User: How can a small protein grip a site that mixes exposed strand backbone, which needs hydrogen-bond partners, with greasy side chains, which need cover? The target is a C-type lectin-like protein, or domain, from Neoheterodontei.

Target sequence: MTTFLLLFGLTLCVLKFPSSTHGQAAYSICLDGWLAFNGSCYLLAHGDVKLTFTGAEHFCRQHINSHLVHVNDALENAFIKDHLRNLKPNNWWMGITDEDIEGVWKWFDTDKVASFTDWQPNDHTHNNEDCAVFAVGDDFKWVDTYCTHNSYLYTPICETPSRSCEEELVVG

Starting binder sequence: MEKTSEADGFDVKWVIIRLDDGDYRLIVFLYPQPGRGLNLNMSQDVPPADDDTLRAQADELQDAALALADRVAARRQ

In silico complex, binder last:
Amino acid sequence: MTTFLLLFGLTLCVLKFPSSTHGQAAYSICLDGWLAFNGSCYLLAHGDVKLTFTGAEHFCRQHINSHLVHVNDALENAFIKDHLRNLKPNNWWMGITDEDIEGVWKWFDTDKVASFTDWQPNDHTHNNEDCAVFAVGDDFKWVDTYCTHNSYLYTPICETPSRSCEEELVVG
Amino acid sequence: MEKTSEADGFDVKWVIIRLDDGDYRLIVFLYPQPGRGLNLNMSQDVPPADDDTLRAQADELQDAALALADRVAARRQ
Repeated sequence: MTTFLLLFGLTLCVLKFPSSTHGQAAYSICLDGWLAFNGSCYLLAHGDVKLTFTGAEHFCRQHINSHLVHVNDALENAFIKDHLRNLKPNNWWMGITDEDIEGVWKWFDTDKVASFTDWQPNDHTHNNEDCAVFAVGDDFKWVDTYCTHNSYLYTPICETPSRSCEEELVVG
Repeated sequence: MEKTSEADGFDVKWVIIRLDDGDYRLIVFLYPQPGRGLNLNMSQDVPPADDDTLRAQADELQDAALALADRVAARRQ
């Protein structure tokens, strides 16, 4: 029974492109309310959710065990900004810190040094501002800010891996 | 290049982006209208081509994305 369903599910997930010899397509499948892009699902929290960085990370864990967004390249950054421009003006948490080594910005959950960044000019060199947001004031360029100060409360963007087509067919 | 449309219970958008290596990335977004229940994104990298060829390839990718969405939705019924 289970083996039969798995074989059937794999057949249903084959993509065909009759006019092209280019490579296979990549896809993301996400629940309603989550945006799909490049293997990930993103939740833009409602704009009235205002939290410290620690509160925002906790918020994401409460939503299907997601994490604050990691931005891995320019296309992902552009995708996020495009959606933020369509909402009321707001600043949004991302999952980056330099708490371990000042000036060395790492993604919170993976502890990997960020290879792509989009800092507002001269705005990530402040001591003790060890967290960062997409800042509406400069088209969502990145701005460092305080992680735990109760005057610096922003809205989370959460990210989790998307399900594959095969996972949707087996587990639903 | 980009195009927006409506199909099969989705608000559909595709975008064509030139990459640093000269290839193009075709990206389809399927945003669910009420009742569809899924958000879907699909992308594909293709070699350089003229605009009409790229548009035709993006339309093909859109059709593949819609077909995938139907297959996943049918299983959930």

Model: The 77-residue minibinder pairs its fourth strand with target A26, S28 and C30. Its second and third strands cover target F37, L75, F79 and H83, while its helix meets target F17 and Y27. These structures and all effects on binding are computed, so however reasonable they look, none is a measurement. Each round changes the binder and is compared with the parent, the leading design at that point.

User: What does Y31D+D45E+E60L+V72E do?

Model: It scores far below the parent, and no reliable complex is predicted. Binder Y31 had covered target L35 and hydrogen-bonded to H83, while E60 lay against target F17 and P18, and V72 against target E168. Losing the ring or putting acid beside acid could hurt, but neither is isolated.

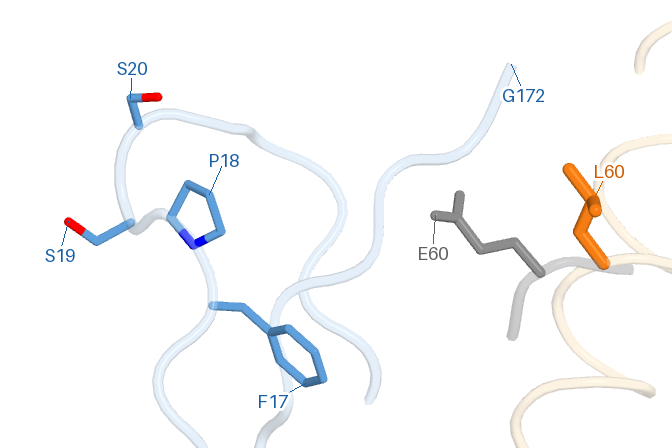
E60L near target F17 and P18, with the old side chain gray, the new one orange and target residues blue. These views use one predicted model apiece and draw its polar contacts as dashes; the description keeps to bonds found in a majority of the models.

User: And Q44I+D45E, on the fourth strand?

Model: Predicted affinity decreases. Isoleucine keeps contact with target F17 and A25 but cannot make glutamine's hydrogen bonds to target H22 and G23. Binder E45 gains a backbone bond to target H22, while binder V46 loses touch with it. Either change could be responsible.

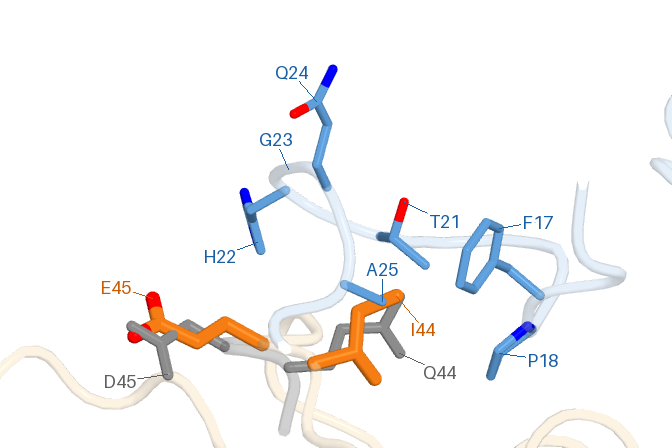
Q44I+D45E beside target F17, H22, G23 and A25.

User: What about L38I+N39S?

Model: The predicted effect is positive, and this becomes the parent. Binder L38 only grazed target I29, whereas isoleucine rests against it. Serine keeps asparagine's hydrogen bonds to the backbone of target C30 and W34, though it packs less against W34. Isoleucine's branched side chain suits strands, which may help, but the pair shares the credit.

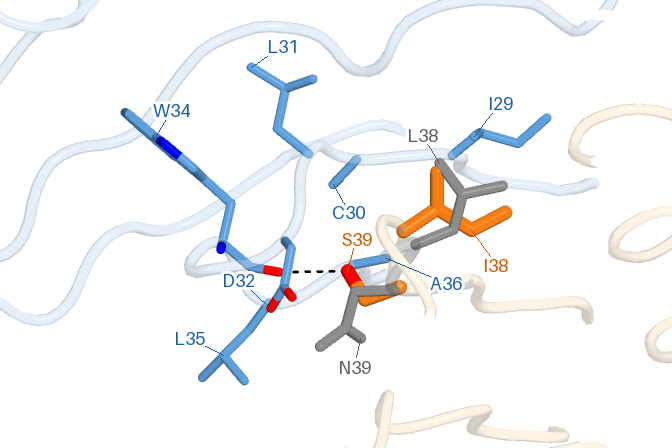
L38I+N39S near target I29, C30 and W34.

User: How does K13E+I38V+L40Y+L68V fare?

Model: It is predicted to be strongly deleterious, with no dependable binding pose. Binder K13 had formed a salt bridge with target D82, which glutamate would repel. The other changes resize side chains touching target I29 or, for binder L68, target L15, Y27 and C165. Any of these could contribute.

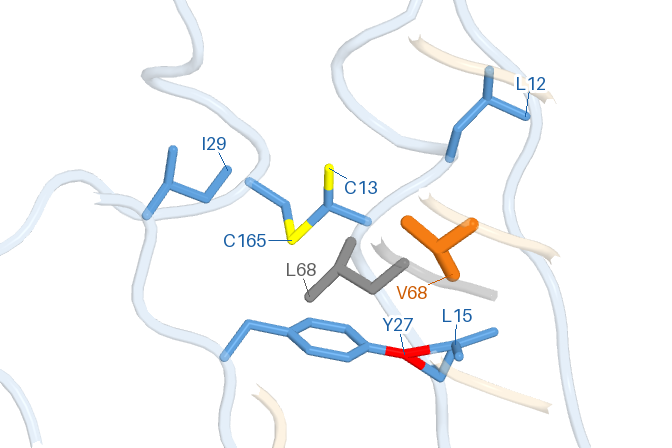
L68V among target L15, Y27 and C165.

User: What happens with Y31I+P32A+P34R+I38L?

Model: Predicted affinity decreases sharply. Binder I31 hardly reaches target H83, losing tyrosine's hydrogen bond and its cover of target L35. Binder A32 loosens contact with target D32, L38 slips off target I29, and position 34 stays out of contact. Removing prolines may also make the binder floppier.

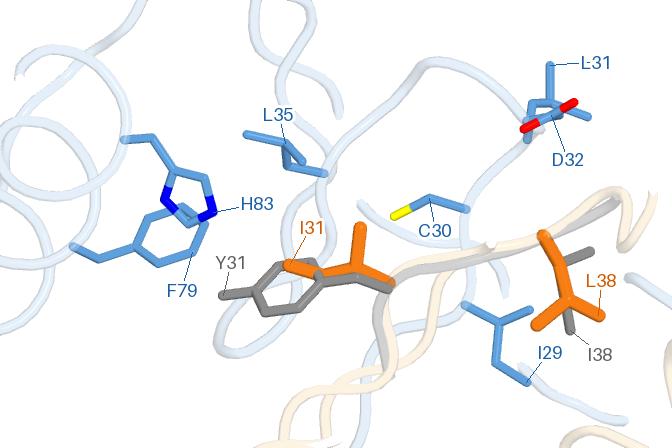
Y31I+I38L with target I29, L35 and H83.

User: And L68F+R76L, in the helix?

Model: This scores below the parent. Phenylalanine still meets target L15 and Y27 but trades C165 for I29, and leucine loses arginine's contact with target G172. Binder R71, V72 and R75 also lose contacts, suggesting that the helix sits less well.

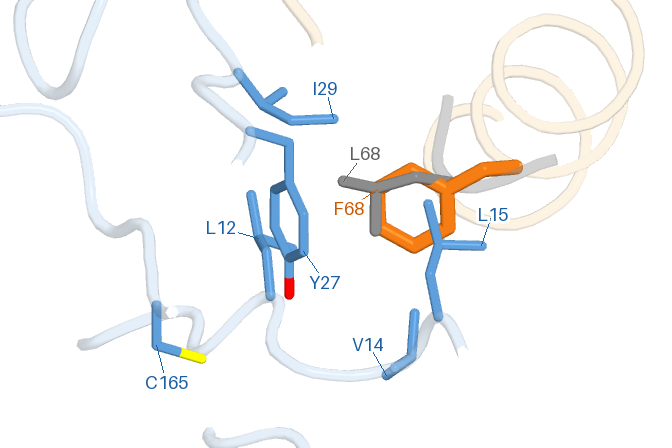
L68F near target L15, Y27, I29 and C165.

User: What does N41Q do alone?

Model: It is predicted to be beneficial and is carried forward. Glutamine keeps the backbone pairing with target S28, the contact with A36 and F37, and the bond to N38's backbone. It adds a hydrogen bond to S28, probably because the extra methylene gives its amide more reach.

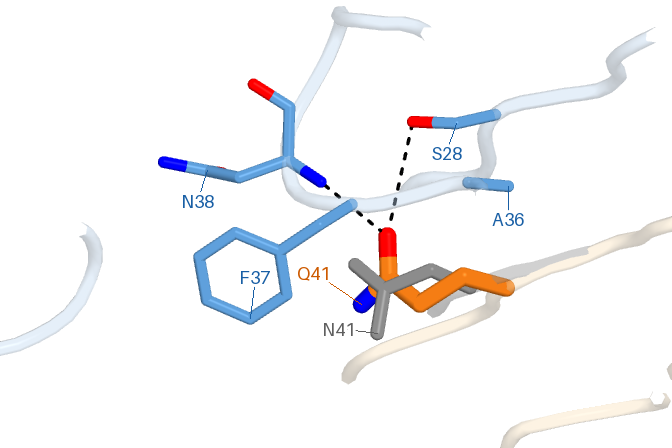
N41Q beside target S28, A36, F37 and N38.

User: What about G37P+S43Q?

Model: Predicted affinity increases, making this the parent. Both positions keep their backbone bonds, to target D32 and A26 respectively, and glutamine now reaches target N38 with a hydrogen bond. Proline may stiffen the binder's loop. Some bonds to target H22 and G23 disappear, and neither change can be credited alone.

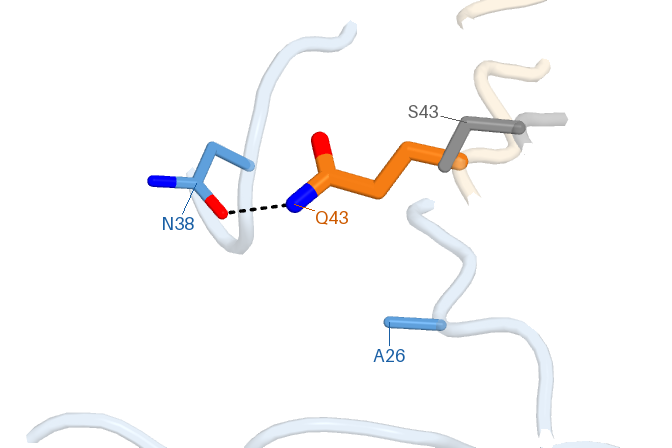
S43Q with target A26 and N38.

User: Does P37Y make a difference in that loop?

Model: It is predicted to be neutral, so proline stays. The bond to target D32 persists, and because it runs through the backbone, the side chain seems to matter little.

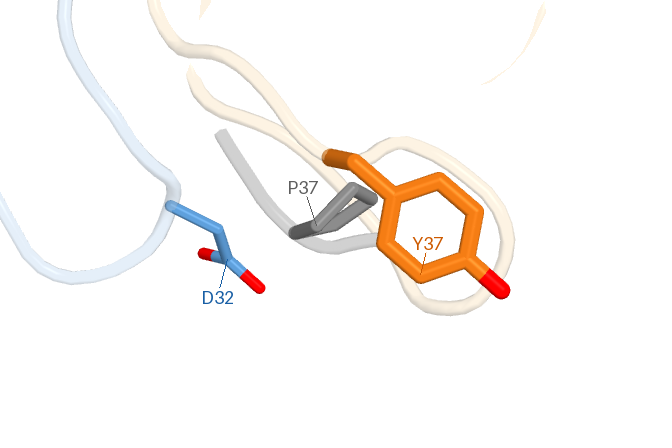
P37Y beside target D32.

User: And its neighbor, with R36L?

Model: That scores level with the parent and is set aside. Both side chains merely brush target D32, so arginine apparently has no useful salt bridge to lose.

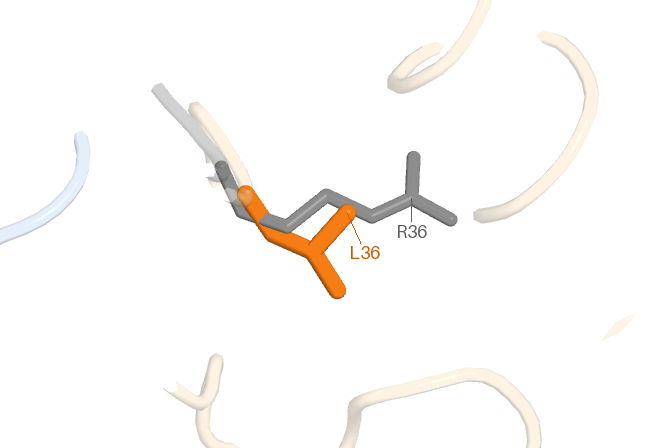
R36L, with no target residue near enough to draw.

User: How about P37R+I38Q?

Model: Predicted affinity is essentially unchanged, and the parent stands. Arginine preserves the backbone bond to target D32. Glutamine lies against target I29 and C30 as isoleucine did, perhaps using its methylenes to supply the nonpolar contact.

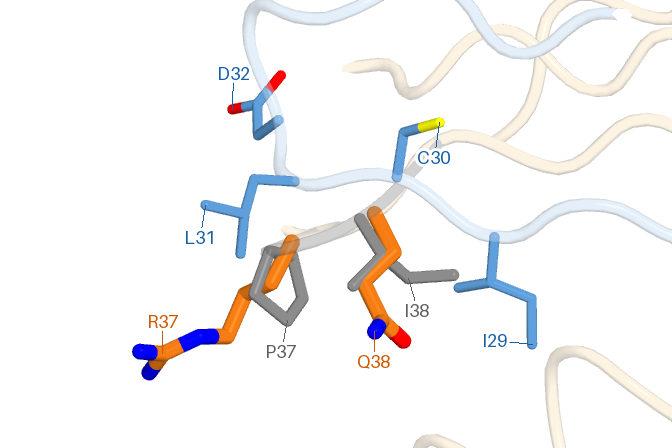
P37R+I38Q near target I29, C30 and D32.

User: What comes of I27M+R36L+A56R+A73I?

Model: It scores above the parent and replaces it. The contacts do not explain why. Binder positions 27 and 36 still only skim target F37 and D32, and helix positions 56 and 73 make no lasting contact. R36L alone was neutral, which points to the other changes or the combination.

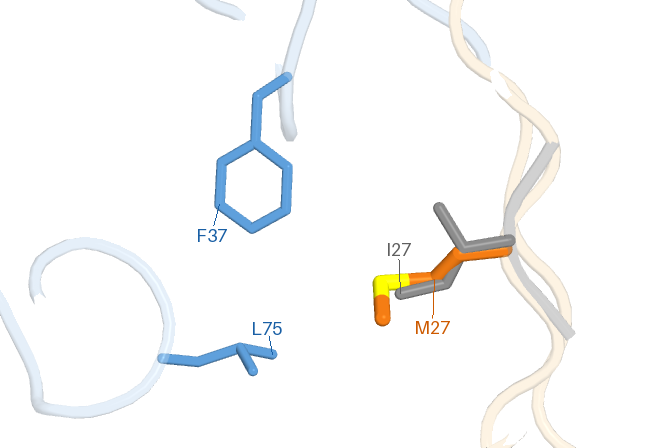
I27M near target F37 and L75.

User: What about R25P+Q41G+Q43R+Q44K?

Model: The predicted effect is strongly negative. Binder G41 still pairs with target S28 but loses A36, F37 and the bond to N38. Binder R43 keeps glutamine's bonds, while K44 loses the bond to target H22's backbone. Proline still touches target L75, yet may distort the binder's third strand. The missing side chain at 41 is a plausible but unproven cause.

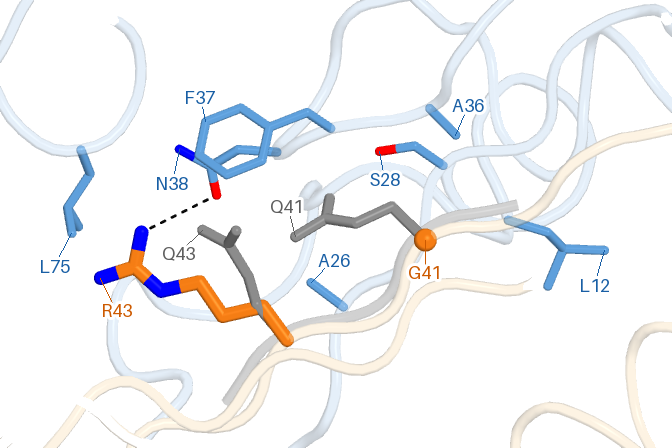
Q41G+Q43R among target A26, S28, A36, F37 and N38.

User: And I38M+Q44L?

Model: The pair is predicted to be neutral and is not kept. Methionine takes over the contact with target I29. Leucine gives up the bond to target H22's backbone but spreads across F17, G23, Q24 and A25, possibly an even trade.

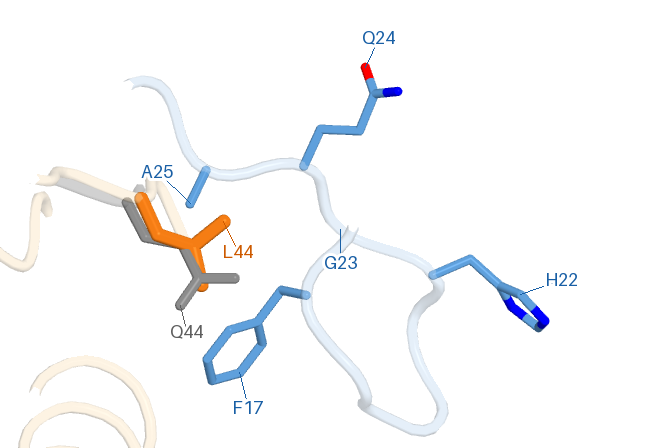
Q44L with target F17, H22, G23, Q24 and A25.

User: What does L36H+M42Q+Q43H+R71E do?

Model: It scores far below the parent. Binder Q42 hydrogen-bonds to target Y27 but loses methionine's contact with L15 and A25, placing a polar group in a greasy patch. Binder H43 touches target N38 without the earlier hydrogen bond. Binder H36 remains peripheral, and E71 gains contact with target F8, L12 and L169. Changes at 42 and 43 are the likelier causes, though neither is isolated.

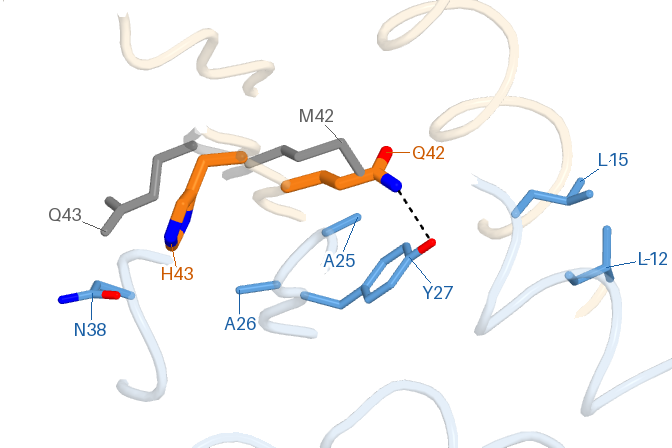
M42Q+Q43H near target L15, A25, Y27 and N38.

User: How does L36M+Q44R compare?

Model: Predicted affinity holds about steady, so the parent remains. Methionine, like leucine, scarcely meets target D32. Arginine touches target G23 in place of H22 and A25, suggesting that glutamine's contacts there are dispensable in this parent.

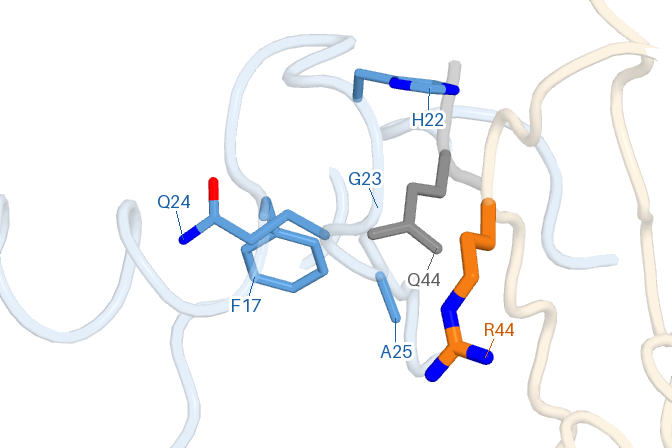
Q44R beside target H22, G23 and A25.

User: And F29Y, on the third strand?

Model: Its predicted effect is negligible, and phenylalanine stays. Either ring lies against target F37 and F79, and the added hydroxyl finds no evident partner.

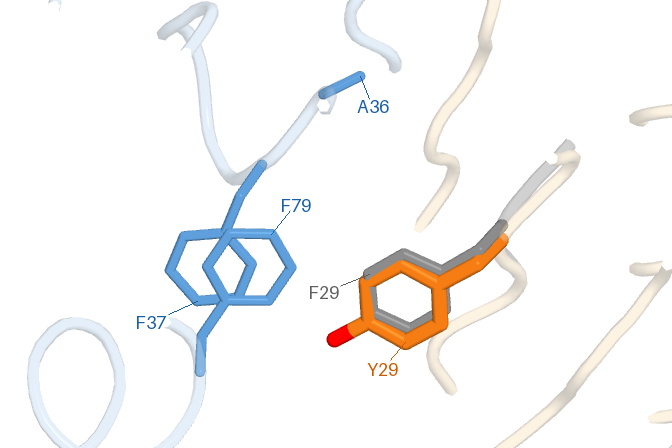
F29Y with target F37 and F79.

User: Which design is best overall?

Model: The one carrying I27M+R36L+G37P+L38I+N39S+N41Q+S43Q+A56R+A73I. It scores far above the start, and its interface is confidently predicted.

Final binder sequence: MEKTSEADGFDVKWVIIRLDDGDYRLMVFLYPQPGLPISLQMQQDVPPADDDTLRRQADELQDAALALADRVIARRQ

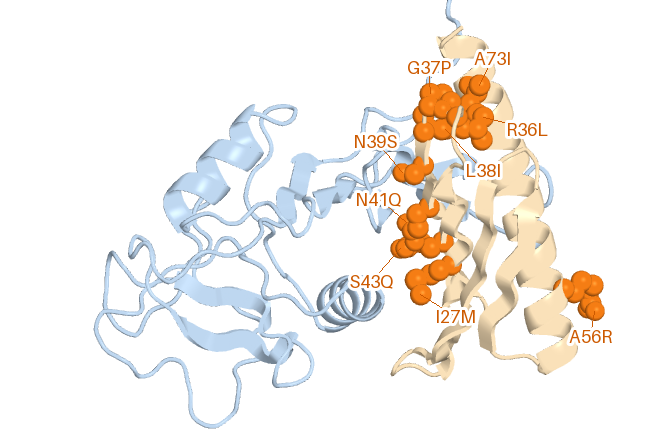
The whole final complex, with the target pale blue, the binder pale orange and side chains that differ from the start as orange spheres.

User: So what does this target want from a binder?

Model: The predictions favor backbone pairing from binder positions 37, 39, 41 and 43 to target D32, C30, S28 and A26, reinforced by polar side chains with enough reach. Glutamine at 41 has the clearest support, and glutamine at 43 adds a bond to target N38.

Around that strand, they favor nonpolar cover from binder I38 and L40 on target I29, M42 on target L15, A25 and Y27, and L68 on target Y27. An aromatic ring suits position 29, facing target F37 and F79, and tyrosine suits 31, facing target L35 and H83. Binder positions 36 and 37 tolerate variety, as do 38 and 44 in some combinations.

The changes to avoid appear only in groups, so the evidence is less direct: removing binder Y31's ring, resizing L68, reversing K13's charge, cutting Q41 to glycine, making M42 polar, or putting proline at strand position 25.